Our target is an MBL fold metallo-hydrolase from Candidatus Diapherotrites, or possibly one domain of it.

Its sequence is MKIQFVWHSFFKVSFSNVSFLLDPFLEVPAGECSVRLNMRCPAEMGKINKVDFICVSNEHFDHFDRKFVELIAARDNAMVVAHESVLNELKIPSSLKHAVKVGENFILRGVNISVKGAHYPNSFYPLGFCFSKDGESLFFAGNTALMDSFSEIKSDVAILPIGGSSTMDVIDAVRATKTMKPKFVIPMHYNSFEQIAVDPNDFKSRIEKSILKTVPVILKPGQVFRTP

We start from an 86-residue helical minibinder: MSERFPSAEEVFERLASMDAEEAARLLRRVLRSRGGERLAEALLELFKEYYAAGRVNRDLIKAFAHFNRNYSMYVFFGDAFLRRAR

Modelled complex:
């Protein structure tokens, strides 16, 4: 499995012959002040290779770049998997919209997808996703606080927010990692904005000092992780 | 709107009789007012309860979808967002 951290919560994931985007966010909408940004998206639209589908965890601008999603869906004929609150904003054919709710399980392009809940009160219907193919699995938590239901999640890789601000902070994300015991944990949703400033080495150090066998994987924007 | 914001329940009742465009305008006014962030959060919680119960119409779903996108911009940009208007 190949996981590219684009930036913020935006990932590109590849299982051998299938790839997809998670929470595409290319740029802050026009007319907004960029002085509050601590980093920028390293990707340009033309440099994102063809993908088979797109998953969006919530309707917020930093998880759902509407214009970019519309362009990629049309360019690649890619299905968009999200709650209706996200899909209703898209000007794409209904044949490319796959509406989901918590608890749904299905197969898309040979990838098993399980739709998980998230605890993020500021969003209408926040989601997480579990993906599996060929004996490899990934949990993408989306925006969430710590949840008791994490005890039911088993994955090779877990992608977790650590930035706080109504999502898990470092301490909560360490606790979530202890509950799920993934082989690898990737922090996200930190340092892109002032409100979510975090030292990712604090997260890494706390995991490494624990009794967990979990390997913390700190990715820089644009960096790729390949599971062994 | 009056100098005092109505309760979340009062605003929700008004929204139920509006089309999506009217509802979206009212929700944006709520966010721009003093104390409007707390009222906007209460409206979102109330809407989620009604949505789970199957008790909301299509116009209200559309209005809240648009509102939630704009609300996320307020979280990151604060007063600058309110002055610029989307």
């Amino acid at each position: 499995m190949k996981i590219q951290f684009v930036w913020h919560s935006f990932f590109k994931v590849s299982f051998s012959n299938v790839s997809f985007l998670l929470d595409p966010f290319l740029e802050v909408p026009a007319g907004e002040c960029s002085v509050r940004l601590n980093m920028r998206c390293p990707a340009e639209m033309g440099k994102i290779n063809k993908v088979d589908f797109i998953c969006v965890s919530n309707e917020h601008f930093d998880h759902f770049d509407r214009k970019f999603v519309e362009l990629i869906a049309a360019r690649d004929n890619a299905m968009v998997v999200a709650h209706e609150s996200v899909l209703n904003e898209l000007k794409i054919p209904s044949s490319l919209k796959h509406a989901v709710k918590v608890g749904e399980n299905f197969i898309l392009r040979g990838v098993n997808i399980s739709v998980k809940g998230a605890h993020y009160p500021n969003s209408f219907y926040p989601l997480g996703f579990c993906f599996s193919k060929d004996g490899e699995s990934l949990f993408f938590a989306g925006n969430t606080a710590l949840m008791d239901s994490f005890s039911e999640i088993k994955s090779d890789v877990a992608i977790l927010p650590i930035g706080g601000s109504s999502t898990m902070d470092v301490i909560d994300a360490v606790r979530a990692t202890k509950t799920m015991k993934p082989k690898f944990v990737i922090p996200m949703h930190y340092n892109s904005f002032e409100q979510i400033a975090v030292d990712p080495n604090d997260f890494k150090s706390r995991i490494e000092k624990s009794i967990l066998k979990t390997v913390p994987v700190i990715l820089k924007p644009g960096q790729v992780f390949r599971t062994p | 709107m009056s100098e005092r914001f109505p309760s979340a329940e009062e605003v929700f009742e008004r929204l139920a009789s509006m089309d999506a465009e009217e509802a979206a305008r009212l929700l944006r006014r709520v966010l721009r007012s003093r104390g409007g962030e707390r009222l906007a959060e209460a409206l979102l919680e109330l809407f989620k309860e009604y949505y789970a119960a199957g008790r909301v119409n299509r116009d209200l779903i559309k209005a809240f979808a648009h509102f939630n996108r704009n609300y996320s911009m307020y979280v990151f940009f604060g007063d600058a967002f309110l002055r610029r208007a989307r």

The site is built mostly from target loops, which carry V28 to C33, E59 to D62, P121 to F124, and F193. Beside them, a helix presents E84, S85 and E89. The binder meets this surface mainly with its third and fourth helices. Every structure and outcome here is computed, and none comes from an experiment. Each design is compared with the working design, the best so far, which at first is the starting sequence.

Binder S72, in the fourth helix, rests against target H60. If we make the change S72D, does the modelled binder hold on more firmly? No, far less firmly, and it has no reliable placement on the target. Aspartate probably brings an unwelcome charge close to the target's acidic E59 and D62.

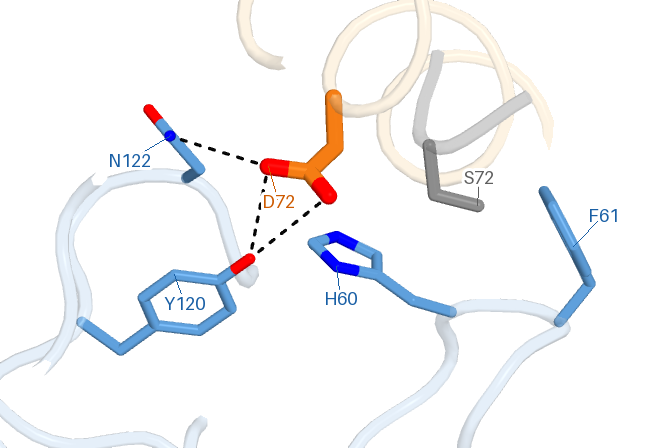
S72D, with the old side chain gray, the new one orange, and target H60, F61, Y120 and N122 blue. Throughout, dashed lines are the polar contacts of just the one model drawn; some don't hold up in repeat predictions, and the text doesn't count them.

In the third helix, binder Y51 hydrogen-bonds to target H83 and E84 and lies against them, F124 and Y125. Suppose we claim that Y51D leaves predicted binding about equal. True or false? False; it is much worse, with no trustworthy pose. Aspartate removes the broad ring and would set a negative charge beside target E84, and either could be costly.

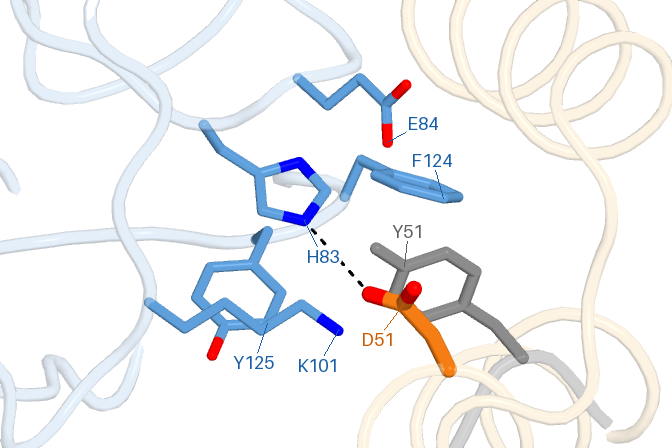
Y51D beside target H83, E84, F124 and Y125.

Now take K48R, R69K, V75F and R84Q together. Binder K48 bonds to the target backbone at P121 and S123 and touches F124. Binder R69 bonds to the backbone of target F64, V75 grazes Q195, and R84 bonds to the backbone of G31. Should we expect a downgrade? Yes, a large one, and the complex becomes uncertain. Lysine and arginine share a charge but differ in hydrogen-bond geometry, which may matter, though we cannot single out any change.

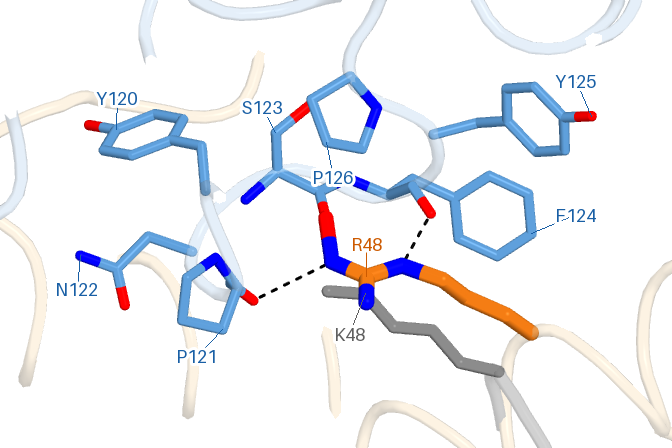
K48R near target P121, N122, S123 and F124.

Return to binder Y51, lying among target H83, E84, F124 and Y125. Does Y51L give better predicted affinity? No, far poorer, and no convincing pose emerges. Leucine adds no charge, so repulsion cannot explain both replacements. More likely, this spot needs tyrosine's large, flat ring, perhaps with its hydroxyl.

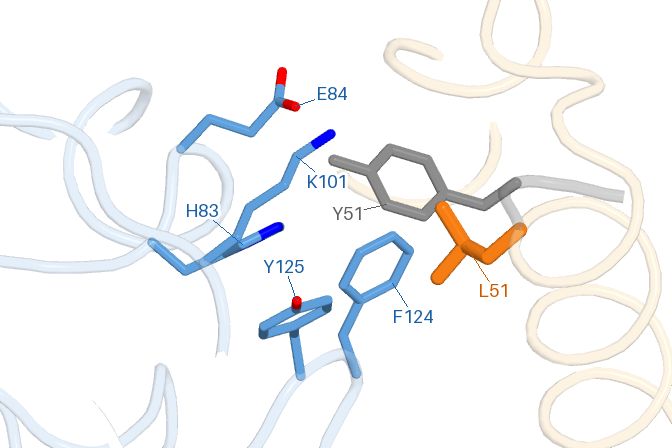
Y51L superimposed on the earlier pose, with target H83, E84, F124 and Y125.

Consider K48Q, K62E, M73L and F76M. Binder K48 holds the target backbone at P121 and S123, and K62 brushes E89. Binder M73 touches target P29, E32 and F61, while F76 sits against F61, D62 and F193. Is this design predicted to bind more strongly? No, much more weakly, without a dependable pose. Losing a ring and adding acid near target E89 are both plausible causes, but they are not separated here.

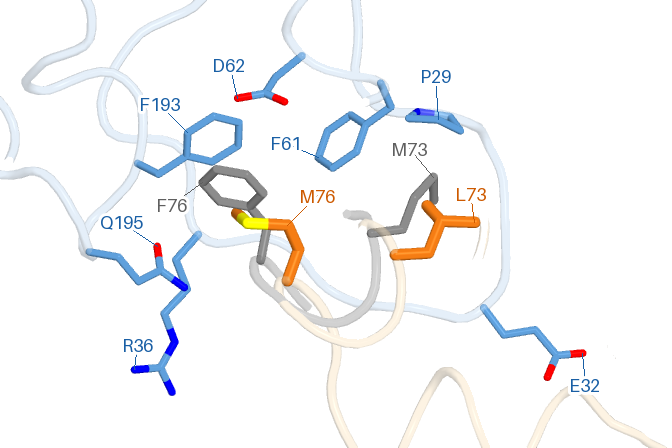
F76M and M73L among target P29, E32, F61, D62 and F193.

With M73I alone, replacing the methionine that reaches target P29, E32 and F61, is the computed hold firmer? No, it is less firm, and the binder's position is unclear. Isoleucine is also hydrophobic, but it is shorter and branches near the backbone, so methionine's flexible reach probably suits this patch better.

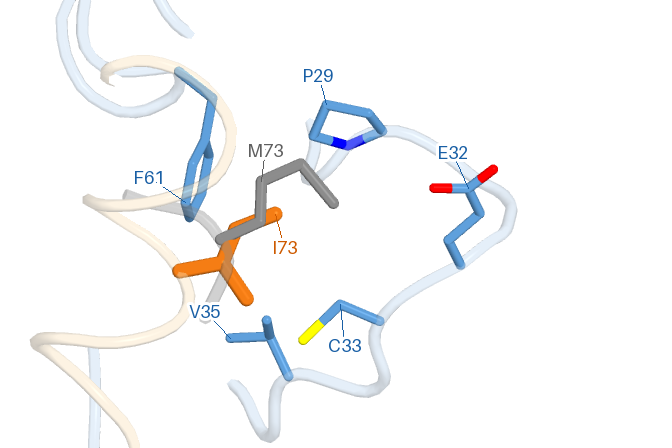
M73I near target P29, E32, C33 and F61.

Binder Y71, in the fourth helix, only skims target N122. Is it true that Y71Q binds about equally in the model? No, it binds worse, with no settled pose. So faint a contact does not explain the loss; perhaps the ring supports the binder's own fold.

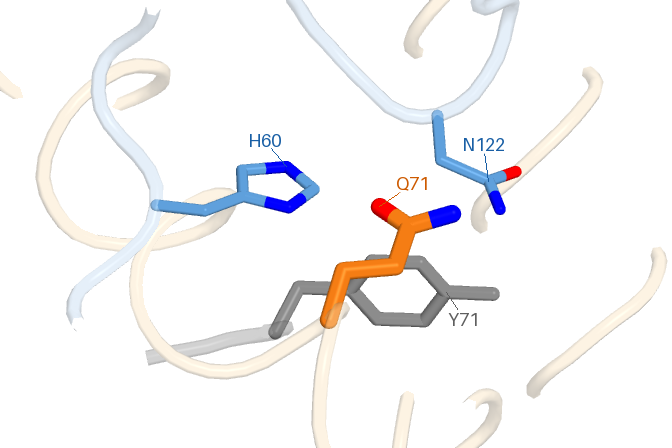
Y71Q beside target H60 and N122.

Binder K62, early in that helix, lightly touches target E89. Is K62P a predicted downgrade? No, essentially a lateral move. The proline rests on target N88, and binder R58 gains a salt bridge to target E84. Proline is often tolerated near the start of a helix, which may apply here. With no clear gain, K62 stays.

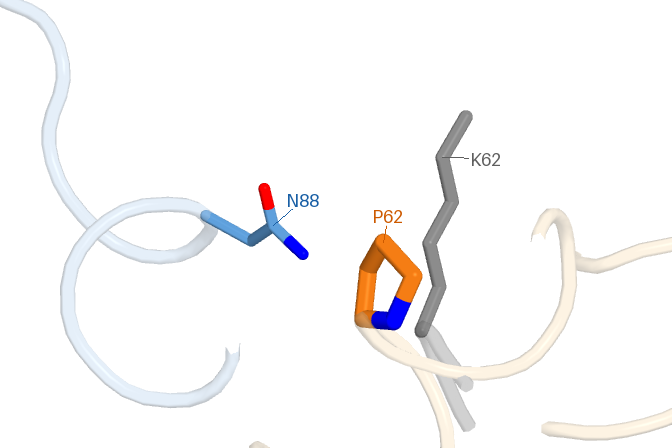
K62P next to target N88.

Next come Y51E, H66R, F77Y and R84L. Binder Y51 lies against target E84 and F124, H66 grazes E89, F77 covers V28, C33 and F61, and R84 bonds to G31. Does the set improve computed affinity? No, affinity is far poorer, and no pose is credible. The earlier results make losing Y51 a suspect, though the other changes may contribute.

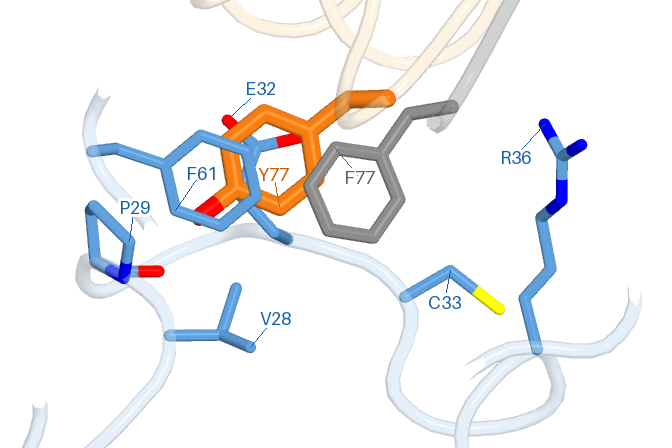
F77Y overlaid on the earlier pose, with target V28, C33 and F61.

Try L44M, K62R, N68D and R84S. Binder L44 touches target N122 and F124, K62 brushes E89, N68 hydrogen-bonds to E59, and R84 bonds to G31. Is stronger binding predicted? No, it appears far weaker, and the placement is unreliable. N68D would turn a hydrogen-bond donor into an acid facing target E59, a plausible problem that this combination does not isolate.

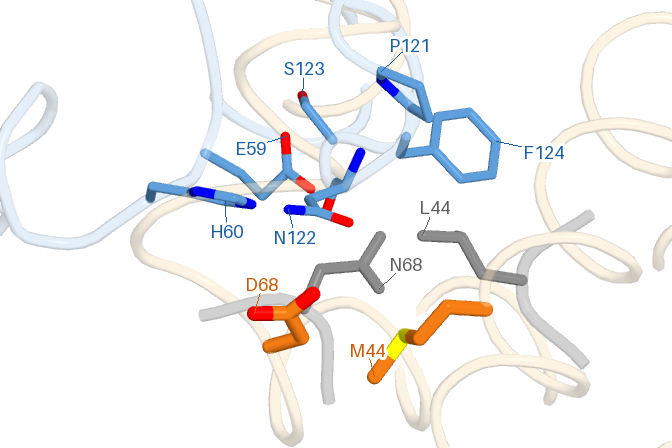
N68D and L44M overlaid on the earlier pose, with target E59, H60, N122 and F124.

Binder F47, in the third helix, leans on target F124. Would F47W give a firmer modelled grip? No, a looser one, with the pose left in doubt. Tryptophan is still aromatic, but its larger ring system may not fit between the binder's helices and the target.

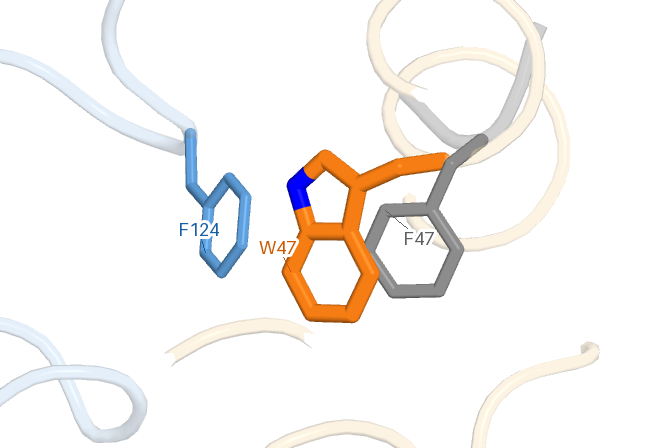
F47W beside target F124.

Binder A65, in the fourth helix, sits against target S85. Is it true that A65G leaves predicted binding about equal? No, it binds better, and this becomes the working design. Glycine only brushes target E59, S85, E89 and F124. Binder F64 now meets target F124 and binder H66 meets target E89, while L44 loses its contact with F124. The gain may come from the helix settling differently, since glycine offers almost no surface itself.

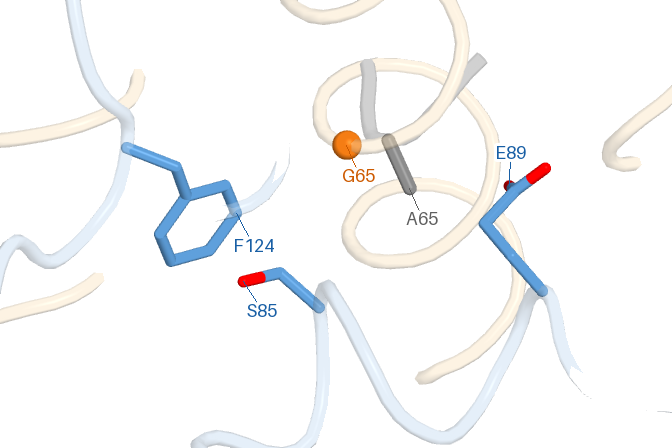
A65G near target S85, E89 and F124.

Binder D79, in the fifth helix, has no lasting contact with the target. Should we expect D79P to be a downgrade? No, it comes out about level. Proline also stays clear of the target, although binder F76 gains contact with target F61. The position seems to matter little to the interface, and we keep D79.

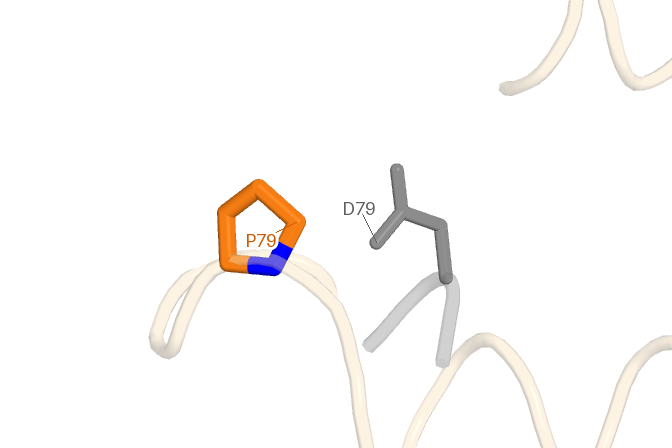
D79P with the two binders superimposed and no target residue near enough to draw.

In the working design, binder F77 ends the fourth helix against target C33, F61 and F193. Does F77P give better predicted affinity? No, about equal affinity, so F77 stays. Proline touches target V35 instead. Despite its contacts, the ring appears dispensable, perhaps because neighboring F76 serves the same patch.

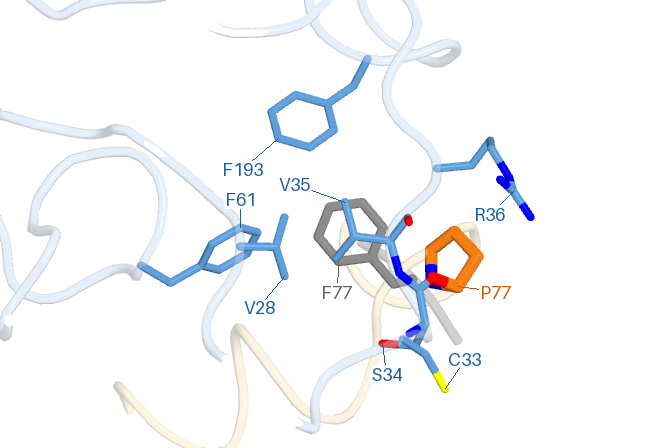
F77P among target C33, V35, F61 and F193.

Now combine H66N, N68L, R69D and F77Y. Binder H66 hydrogen-bonds to target E89 and N68 to E59. Binder R69 lies against target E59 and F64, near the like-charged R66, and F77 covers C33, F61 and F193. Is the result predicted to bind more strongly? No, far more weakly, with no believable pose. Disturbing polar contacts and adding acid near target E59 could explain it, but the blame cannot be divided.

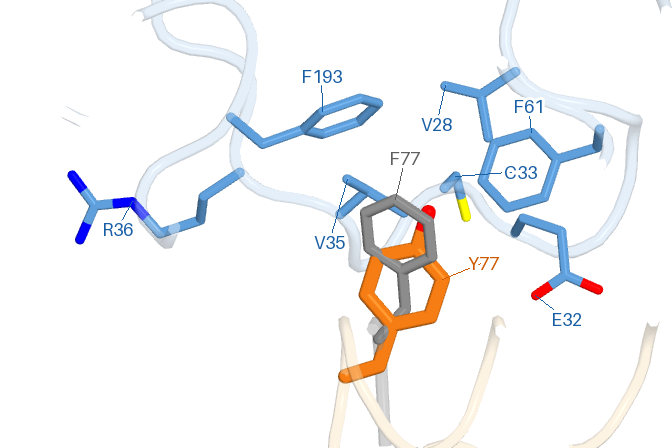
F77Y near target C33, V35, F61 and F193.

Binder F64 rests on target F124. With F64P, does the modelled binder hold more firmly? No, much less firmly, and its placement is uncertain. Proline removes the ring and a backbone hydrogen-bond donor, so it may cost packing and distort the fourth helix.

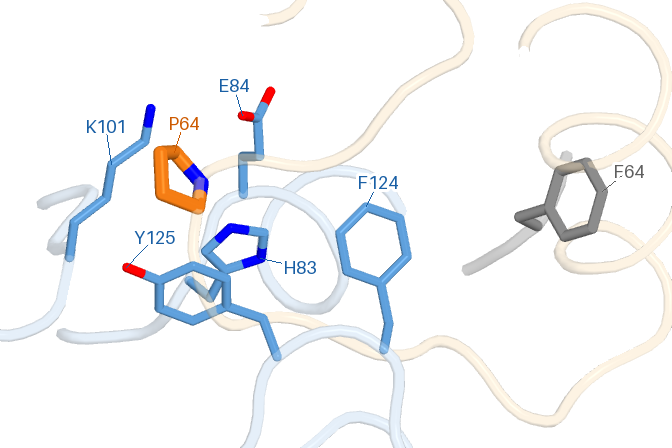
F64P superimposed on the earlier pose, with target H83, E84, F124 and Y125.

Take E41Q, I61L, G65V and V75I. Binder E41 and V75 make no regular target contact, I61 touches target E84 and F124, and G65 skims E59, S85, E89 and F124. Is it true that predicted binding stays about equal? No, it is better, and all four changes enter the working design.

Binder Q41 remains away from the target, but L61 adds target S85, V65 presses on E59, S85 and E89, and I75 reaches N122. Binder L44 regains target F124 and F76 meets target F61. Binder F64 and H66 lose their packing, while R69 no longer sits close to target R66. Fuller packing along the fourth helix is a reasonable reading, though no single change earns the credit. Evidently position 65 need not be tiny.

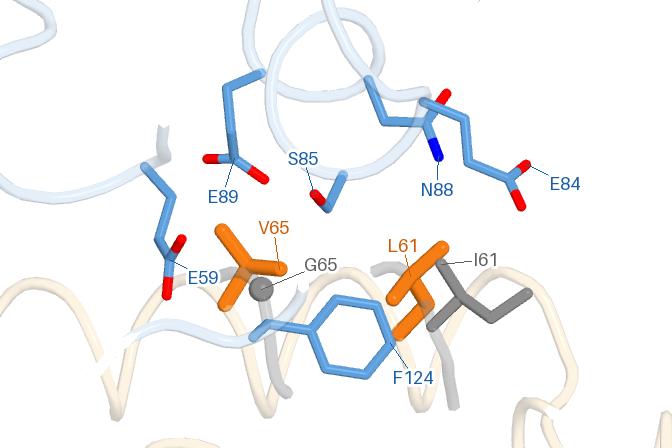
I61L and G65V among target E59, E84, S85, E89 and F124.

Binder V65 now lies against target E59, S85 and E89. Is V65K a predicted downgrade? No, it is a large upgrade and becomes the working design. The pose shifts, and the lysine ends up near target R66, a like charge, which does not explain the gain. Binder R28 forms a salt bridge with target E32, Y51 meets S85, and L61 meets N88. Binder K48 loses its backbone bonds to target P121 and S123, and Y51 its bond to H83. As with glycine, the benefit may lie in how the whole binder sits.

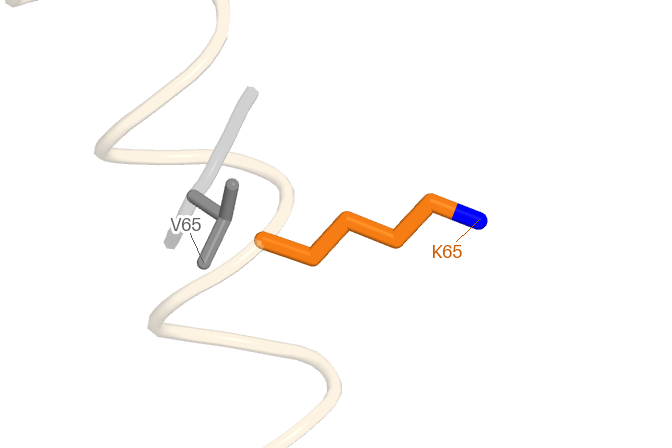
V65K with the two binders superimposed and no target residue near enough to draw.

This is the best design overall: MSERFPSAEEVFERLASMDAEEAARLLRRVLRSRGGERLAQALLELFKEYYAAGRVNRDLLKAFKHFNRNYSMYIFFGDAFLRRAR

It differs from the start by E41Q, I61L, A65K and V75I. It is predicted to bind far better, and its modelled interface is a confident one.

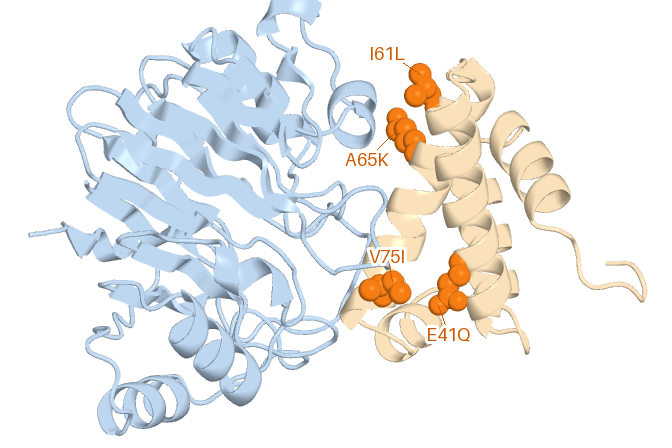
The final complex, with the target pale blue, the binder pale orange, and side chains that differ from the start as orange spheres.

What, then, does this target want? The predictions favor hydrophobic and aromatic cover around target F124, supplied by binder L44, F47, Y51 and F64, with K48 alongside. Tyrosine at 51 and phenylalanine at 47 and 64 beat every replacement tried. Around target F61 and F193, the models favor flexible M73 and place the ring of F76, although F76 is never changed alone and F77 can give way to proline.

Between these patches, the predictions favor small, neutral S72 against target H60, and keeping Y71. The final model answers the target's acids with donors and positive charges: binder N68 bonds to E59 and E89, and R28 and R69 pair with E32. Lysine does best at binder position 65, apparently by way of a shifted pose, with L61 and I75 adding packing at target N88 and N122.

The predictions argue against acid at binder positions 51 and 72, extra bulk at 47, isoleucine at 73, and proline at 64, while tolerating proline near helix ends at 62, 77 and 79.